Nanobody design against a Thermoprotei DNA alkylation repair protein

The target was a DNA alkylation repair protein from a Thermoprotei archaeon, or possibly one domain of it.

Target sequence: MGIALRVIVNLARQNRREVFQLLKEWTSSNNKWVRRRAMASIATYIRAKPDDAEYCLKIVENLMEEEDKNVRKAVAWALREISKRDPEAVYNFLIKYASSQNRNTKWIVRSDSRKLPKNLKIKT

Starting nanobody, numbered sequentially along the chain: QVQLQESGGGLVQAGGSLRLSCAASGSIVSDYVMTWYRQAPGKQREWVATMNALGILYYASSVEGRFTLSRDNAKNTVYLQMNSLKPEDTAVYYCNLWQNRKDYWGQGTQVTVSS

Backbone model:
């Protein structure tokens, strides 16, 4: 586990607003590895703070059109980890994107919709 | 810039009905997504129902069959018809409009269902 991820979890226990501001800034980086780190941090954070799905989803939303394959896979991974804790929140998030014409967004929606409970079916 | 105004909340006996309205004004696009949430005291906000950009309707299992979404395009208004109300439906109901990757929220309307 990288030191940056452990620092994010520790800071979030004390200062949620500041942590999410930092993660939001990371999603805007020109460096794809920083954008991927933001998603990895979300995936770790939600395990420690399962009630914060909505805050996490606001950060994930910034990368729903992500063009880099490795970062896009991290988006899908973050959404999957959130859905393990709050599947209905992820369902509600994904149905907003189900009508998108963006190929990268479509891929993310398809990838994560397959991980939802059967009663939460997304119509395409 | 979008502004939302909820209305139609109130006090009703169990088994009764209410119709909530969410009127949108400002720069509204044709492919917006409208969602109703509710929040009871001491509880987390709960998803209730969504009309997506294609007009497809989704309902939480707790309200499916009792609540119905509809839209009046001429008024930019979405309605939530709530039938067979139960005390556990008591909450502040919020509408959310999502367009161009931005969320807009109303102030909420109180629904109270007495037994």
């Amino acid at each position: 586990m990288g030191i940056a991820l452990r620092v994010i979890v520790n800071l979030a226990r004390q200062n949620r607003r500041e942590v999410f501001q930092l993660l939001k800034e990371w999603t805007s980086s020109n460096n794809k590895w920083v954008r991927r780190r933001a998603m990895a941090s979300i995936a770790t954070y939600i395990r420690a703070k399962p009630d914060d799905a909505e805050y996490c989803l606001k950060i994930v939303e910034n990368l729903m059109e992500e063009e880099d394959k490795n970062v896009r896979k991290a988006v899908a991974w973050a959404l999957r980890e959130i859905s393990k804790r709050d599947p209905e929140a992820v369902y509600n998030f994904l149905i907003k994107y189900a009508s998108s014409q963006n190929r990268n967004t479509k891929w993310i929606v398809r990838s994560d919709s397959r991980k939802l409970p059967k009663n939460l079916k997304i119509k395409t | 810039q979008v502004q939302l105004q909820e209305s139609g909340g109130g006090l009703v006996q169990a088994g009764g009905s209410l119709r909530l309205s969410c009127a949108a004004s400002g720069s509204i696009v044709s492919d917006y997504v409208m969602t109703w949430y509710r929040q009871a005291p001491g509880k987390q906000r709960e998803w209730v129902a969504t009309m997506n950009a294609l007009g497809i309707l989704y309902y939480a299992s707790s309200v499916e069959g009792r609540f119905t979404l509809s839209r009046d395009n001429a008024k930019n208004t979405v309605y939530l018809q709530m039938n067979s109300l139960k005390p556990e439906d008591t909450a502040v109901y919020y509408c959310n409009l999502w367009q161009n990757r931005k969320d807009y929220w109303g102030q909420g309307t109180q629904v109270t269902v007495s037994s």

All structures and binding effects described here were predicted by computer, and none was measured.

Round 1 made the change Asn52→Tyr in the starting nanobody, the first template, and was computed to be strongly unfavorable. Asn52, in CDR2, had only grazed Ile95 on a target helix, and with tyrosine the nanobody could no longer be placed reliably. The ring may have been too bulky so near the helix.

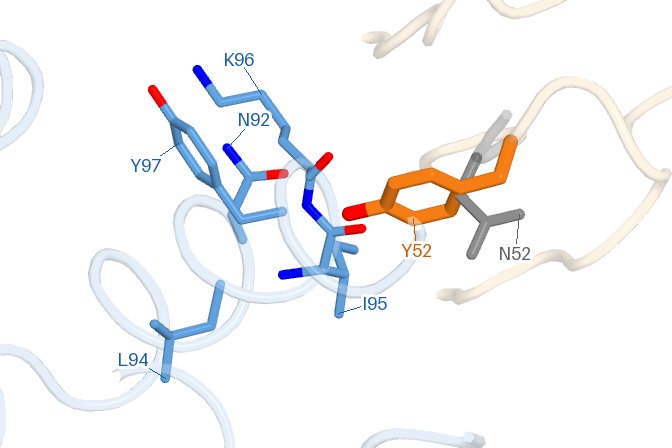
Asn52→Tyr near target Asn92, Ile95 and Lys96, with the old side chain in gray, the new in orange and target residues in blue. In every panel, a dashed line is a polar contact in that particular model; only those that persist from model to model count as bonds in the text.

In round 2, Val33→Trp + Trp98→Phe was also computed to be highly unfavorable. Val33 in CDR1 had rested against target Lys96, while Trp98 in CDR3 had hydrogen-bonded to target Glu61 and lain against Lys96 and Tyr97. No dependable complex emerged. Phenylalanine lacks the indole NH that can donate such a bond, and tryptophan is far larger than valine, so either change could have been responsible.

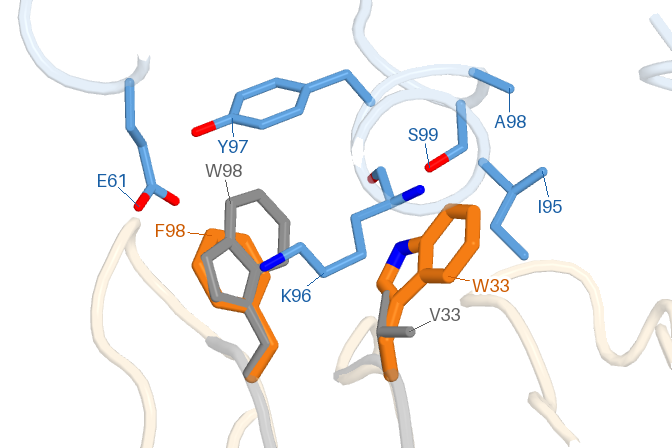
Val33→Trp + Trp98→Phe near target Glu61, Lys96 and Tyr97.

Round 3, Thr35→Ala + Ala53→Arg, was computed to be very unfavorable. Thr35 in CDR1 had just reached target Asn92, and Ala53 in CDR2 had brushed target Ser99. The variant's placement was uncertain, and such light contacts did not explain the loss.

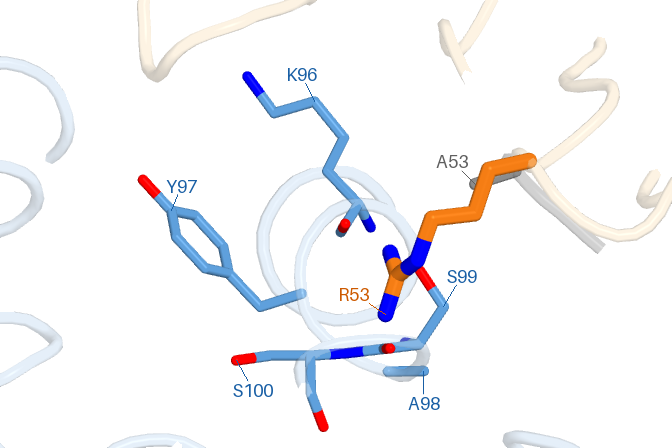
Ala53→Arg near target Lys96, Tyr97 and Ser99.

Thr35→Asn, alone in round 4, was computed to be unfavorable. The threonine's faint contact with target Asn92 gave way to an unresolved binding position. Threonine branches at its beta carbon and suits a beta strand, so asparagine may have given poorer support to the nanobody's binding face.

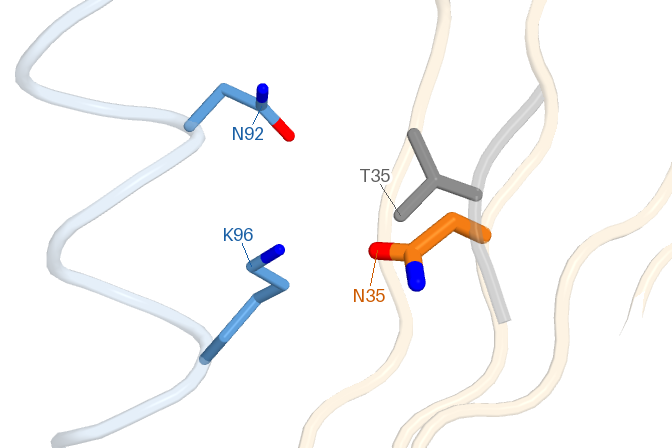
Thr35→Asn beside target Asn92 and Lys96.

Round 5 brought Ile28→Pro + Met34→Val, which was computed to be favorable and became the template. Neither CDR1 position held a lasting contact with the target before or after, but Arg101 in CDR3 now lay against target Glu61. Proline restricts the backbone and valine favors strands, so the pair may have acted through the nanobody's own shape.

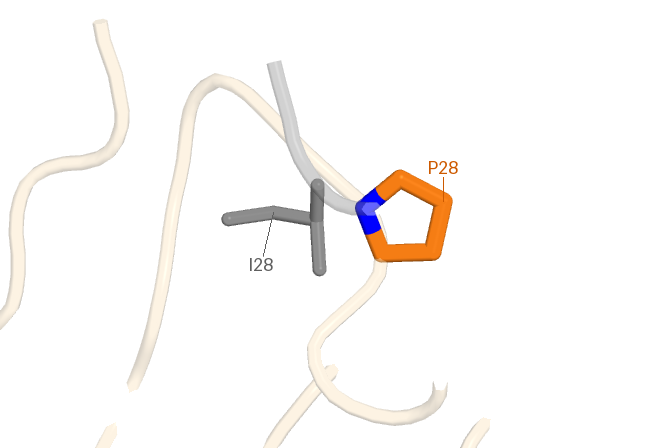
Ile28→Pro, with no target residue close enough to draw.

For round 6, the computed effect of Tyr58→Gln was sharply unfavorable. This CDR2 tyrosine had packed against the target's helical Tyr91 and Ile95 and hydrogen-bonded to the backbone of Lys123 in a loop. Glutamine gave no trustworthy pose. It can form hydrogen bonds, but probably could not replace the broad ring bridging helix and loop.

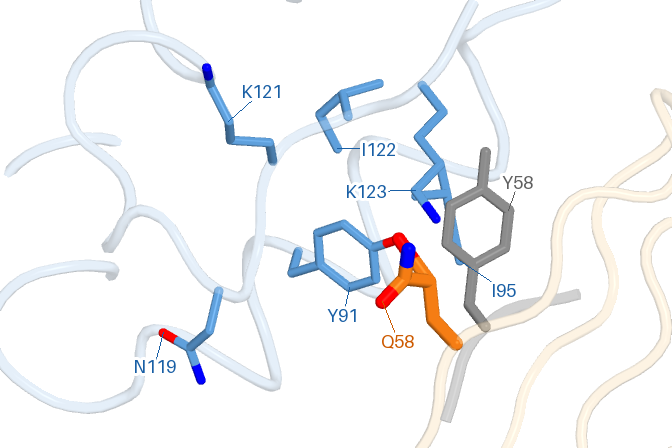
Tyr58→Gln among target Tyr91, Ile95 and Lys123.

Round 7 combined Val33→Ile + Thr35→Asp + Ile56→Tyr and was computed to be markedly unfavorable. In the template, Val33 met target Lys96, Thr35 skimmed Asn92, and Ile56 in CDR2 leaned on Lys123. The variant could not be positioned with confidence. Crowding from the larger side chains or a partly buried aspartate were possible causes, which this round could not separate.

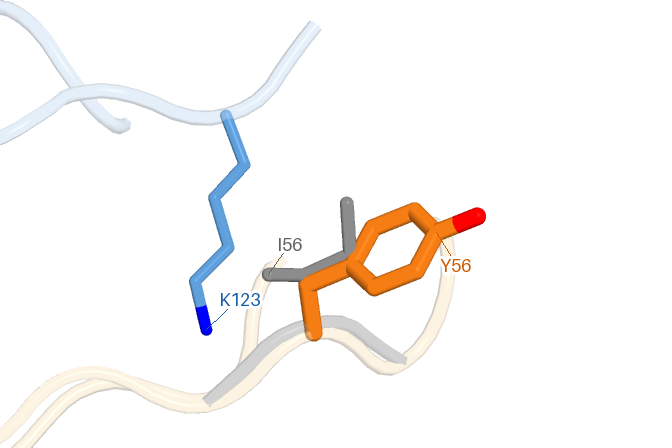
Ile56→Tyr beside target Lys123.

Arg101→Lys, in round 8, was computed to be strongly favorable and was carried forward. Both side chains packed against target Glu61, so the contacts did not account for the size of the gain. Lysine kept a positive charge near an acidic part of the target, and its slimmer tip may have fitted more easily than arginine's flat guanidinium group.

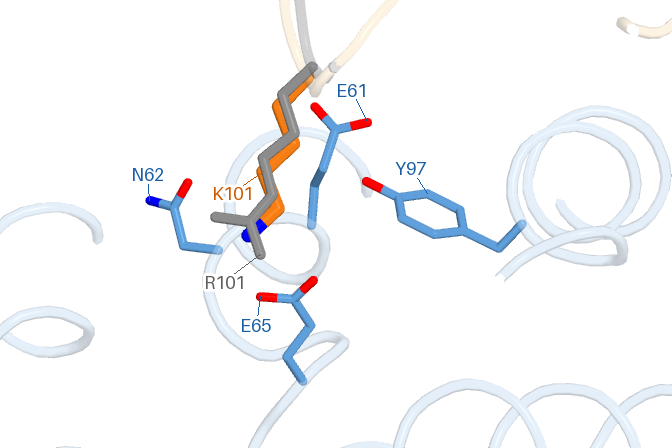
Arg101→Lys near target Glu61, Asn62, Glu65 and Tyr97.

In round 9, Thr35→Val + Ile56→Pro was computed to be neutral, and the template stayed. Valine brushed target Asn92 and Lys96 just as threonine had. Proline loosened the contact with target Lys123, while the nanobody's Asn52 gained a hydrogen bond to the backbone of target Ile95. Since valine resembles threonine in outline, its tolerance here and the earlier loss with asparagine suggested that shape mattered more than polarity at position 35.

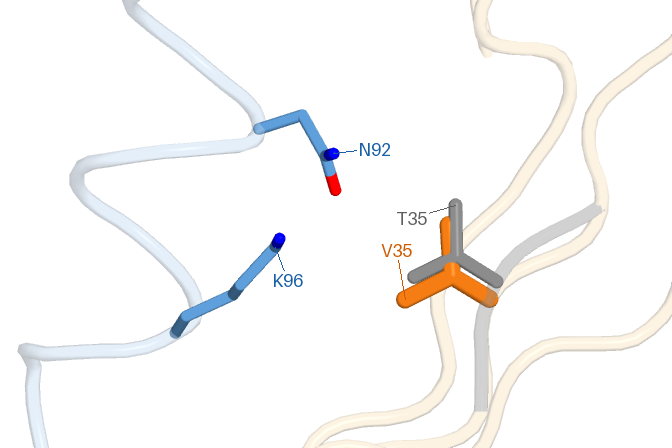
Thr35→Val beside target Asn92 and Lys96.

Round 10, Gln99→Arg, was likewise computed to be neutral and was set aside. Neither side chain at this CDR3 position consistently reached the target, so the added charge apparently had no partner. A hydrogen bond from framework Gln44 to the backbone of target Asp51 disappeared without evident cost.

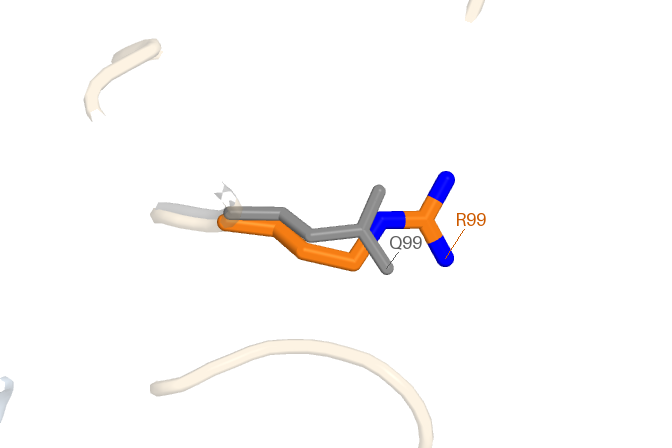
Gln99→Arg, with no target residue within drawing range.

The change in round 11, Leu57→Tyr, was computed to be heavily unfavorable. Leu57 in CDR2 had hydrogen-bonded to target Lys123 through its backbone, and the variant had no convincing pose. Tyrosine offers the same backbone groups, so the harm was probably indirect, perhaps a disturbance of the segment carrying the nanobody's Ile56 and Tyr58.

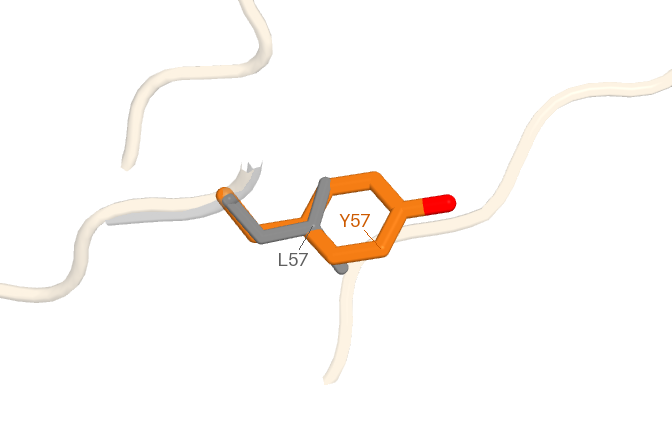
Leu57→Tyr, with no target residue near enough to show.

Round 12 repeated Tyr58→Gln on the newer template, and it was again computed to be strongly unfavorable. This time a pose was obtained. Glutamine kept the tyrosine's contacts with target Tyr91, Ile95 and Lys123, including the backbone hydrogen bond, and added a bond to Tyr91. Framework Tyr37 and Trp47, along with Thr50 in CDR2, gained packing on target Asn92 or Ile95, but Trp47 and Ser61 lost their hold on target Glu88. Touching the same residues evidently did not make up for the ring, which may have filled the space better.

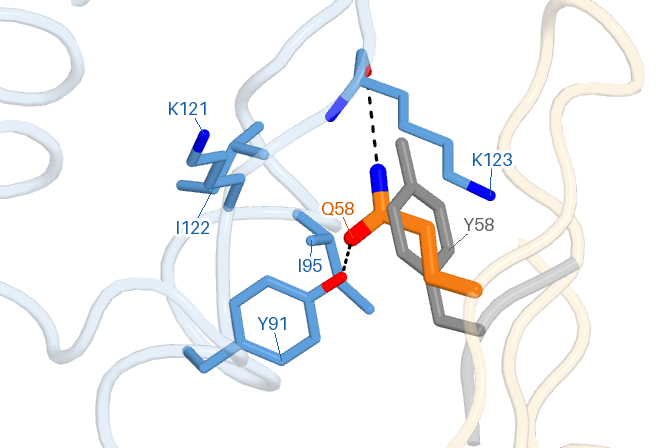
Tyr58→Gln with target Tyr91, Ile95, Ile122 and Lys123.

Tyr58→Arg + Trp98→Phe followed in round 13 and was computed to be very unfavorable. The pair replaced both the ring against target Tyr91, Ile95 and Lys123 and the indole bonded to target Glu61, leaving no credible complex. Because position 58 was sensitive by itself, the cost of Phe98 remained unknown.

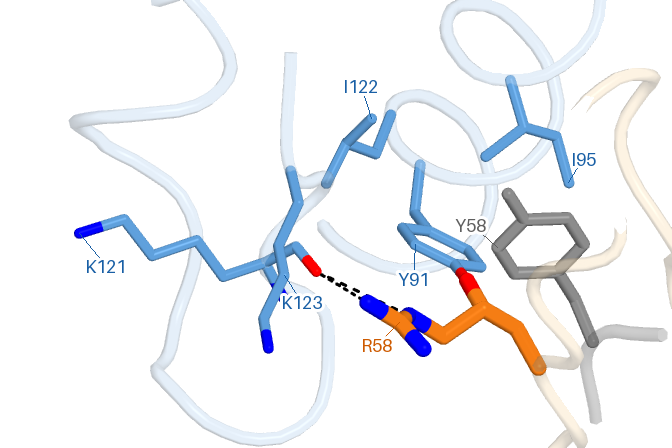
Tyr58→Arg near target Tyr91, Ile95 and Lys123.

Round 14 introduced Val29→Ile + Ala53→Leu + Lys102→Ile, was computed to be about neutral, and was not kept. Position 29 in CDR1 and position 102 in CDR3 had no stable target contact in either form. The longer Leu53 just reached target Ser99, a small polar residue offering little surface for hydrophobic packing.

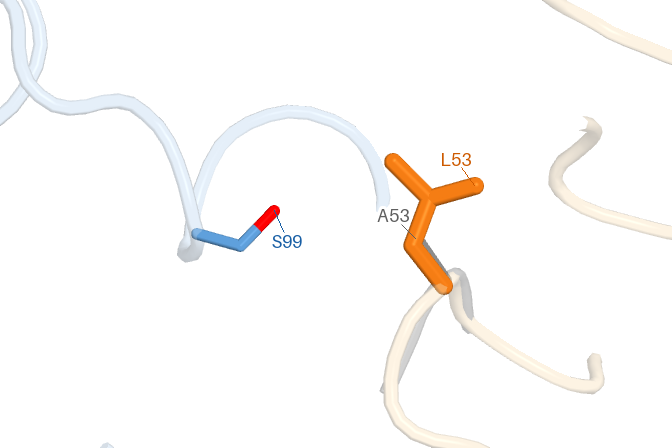
Ala53→Leu beside target Ser99.

In round 15, Ala53→Leu + Leu54→Asp + Lys102→Ile was computed to be favorable and became the template. Leu53 again grazed target Ser99, Asp54 in CDR2 gave up leucine's slight contact with that serine, and Ile102 stayed clear of the target. Elsewhere, Asn52 packed against target Ile95 and bonded to its backbone, and framework Ser61 bonded to target Asn119. Comparison with round 14 pointed toward Asp54, although that round also carried Ile29. Aspartate suits exposed turns and may have helped CDR2 settle against the helix.

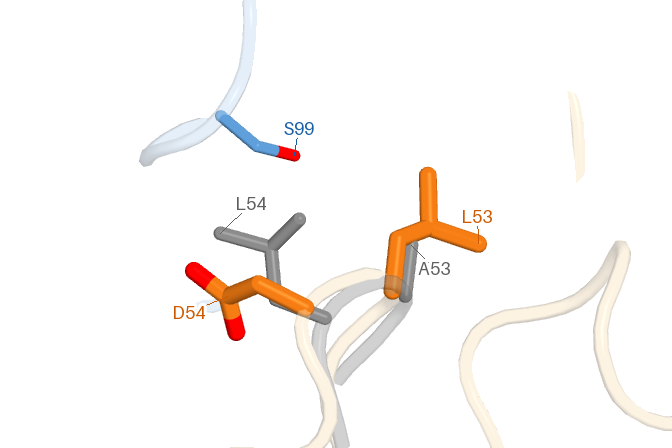
Leu54→Asp and Ala53→Leu near target Ser99.

The computed result of round 16, Leu57→Ile + Tyr58→Met, was strongly unfavorable. Methionine retained the packing on target Tyr91 and Ile95 but lost both the packing and the hydrogen bond at Lys123. The nanobody's Ile56 and position 57 also parted from that lysine, and the bonds from Asn52 to target Ile95 and from Ser61 to target Asn119 vanished. A flexible hydrophobic chain seemed able to cover the helix without holding the loop, though Ile57 may have contributed.

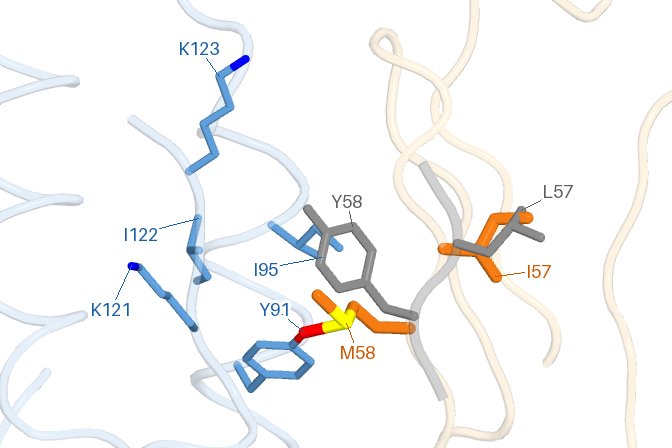
Tyr58→Met and Leu57→Ile near target Tyr91, Ile95 and Lys123.

Round 17 tested Tyr58→Lys alone, which was computed to be highly unfavorable. No reliable arrangement replaced the tyrosine's contacts with target Tyr91, Ile95 and Lys123. As with glutamine, losing the ring was the likely cause, and a positive charge near target Lys121 and Lys123 may have added to it.

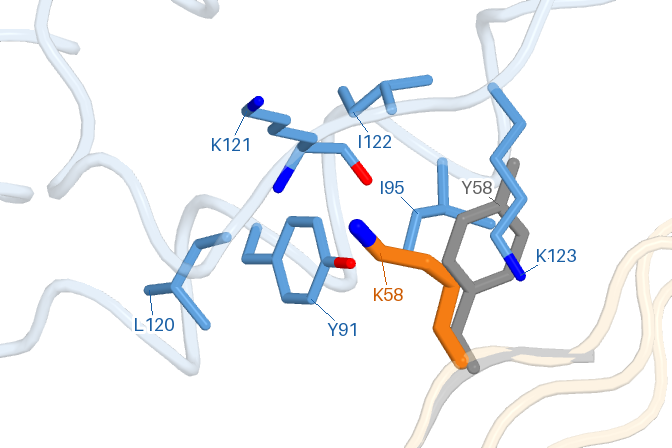
Tyr58→Lys among target Tyr91, Ile95, Lys121 and Lys123.

For round 18, Ile56→Phe + Tyr58→Asn was computed to be markedly unfavorable. Phe56 leaned on target Lys123 as isoleucine had. Asn58 still met target Tyr91 and Ile95 and gained a hydrogen bond to Tyr91, but no longer reached Lys123, and Ser61 lost its bond to target Asn119. The short amide was the likelier cause, since it appeared unable to span helix and loop.

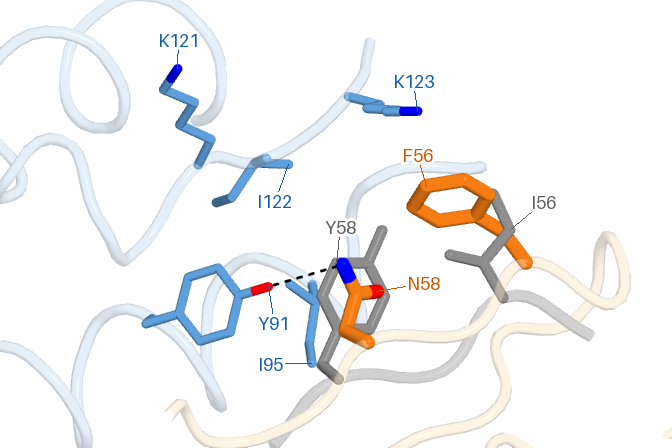
Tyr58→Asn and Ile56→Phe near target Tyr91, Ile95 and Lys123.

Round 19, Thr50→Val + Leu57→Glu + Tyr58→Asn, was computed to be unfavorable by a wide margin, and the nanobody shifted on the target. Val50, lacking a hydroxyl, exchanged threonine's hydrogen bond to target Asn92 for packing on Asn92 and Ile95. Glu57 lost leucine's light contact with target Lys123. Asn58 stayed on target Tyr91 and bonded to Asn92, but left Ile95 and Lys123. Although Ile56 gained packing on target Ile95, the framework lost Tyr37's bond to Asn92, Trp47's packing on Tyr91 and Gln44's contact with Asp51. No single change could be blamed.

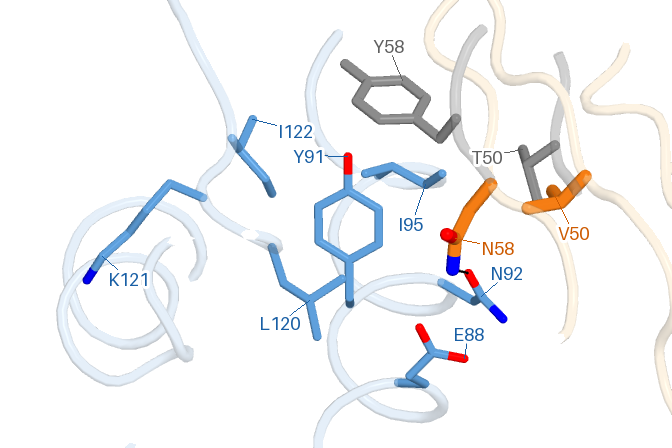
Tyr58→Asn and Thr50→Val near target Tyr91, Asn92 and Ile95.

The best design was the template from round 15, carrying Ile28→Pro + Met34→Val + Ala53→Leu + Leu54→Asp + Arg101→Lys + Lys102→Ile. It had a confidently modelled interface and was computed to be far more favorable than the start.

Final sequence: QVQLQESGGGLVQAGGSLRLSCAASGSPVSDYVVTWYRQAPGKQREWVATMNLDGILYYASSVEGRFTLSRDNAKNTVYLQMNSLKPEDTAVYYCNLWQNKIDYWGQGTQVTVSS

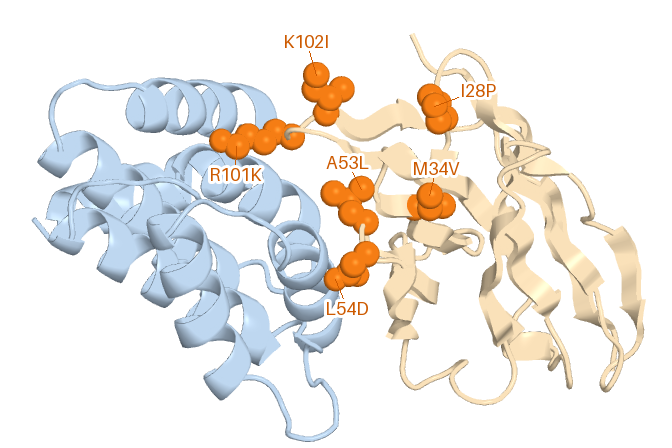
The whole final complex, with the target in pale blue, the nanobody in pale orange and side chains that differ from the start as orange spheres.

The predictions favor a binder that covers the target helix bearing Tyr91, Asn92, Ile95 and Lys96 while holding the loop at Lys123. Tyrosine at nanobody position 58 served both, and every variant replacing it fared far worse, though no other aromatic residue was tried. Beside it, Asn52 bonded to the target's Ile95 backbone and Ile56 packed on Lys123. Tyr37, Trp47 and Thr50 supplied hydrogen bonds to target Asn92, Val33 gave a compact contact with Lys96, and Ser61 bonded to Glu88 and Asn119.

On the neighboring helical surface, the modelled interface favors lysine over arginine at nanobody position 101, against target Glu61. It also retained Trp98 as a hydrogen-bond donor to that glutamate, with salt bridges from Arg45 to target Glu54 and from Asp103 to target Lys58, though none of these was tested alone. The predictions lean toward a small beta-branched residue at nanobody position 35, Pro28 with Val34 in CDR1 and, more tentatively, aspartate at 54. They argue against tyrosine at 52 or 57, asparagine at 35, and trading the ring at 58 for an amide, a flexible chain or a positive charge.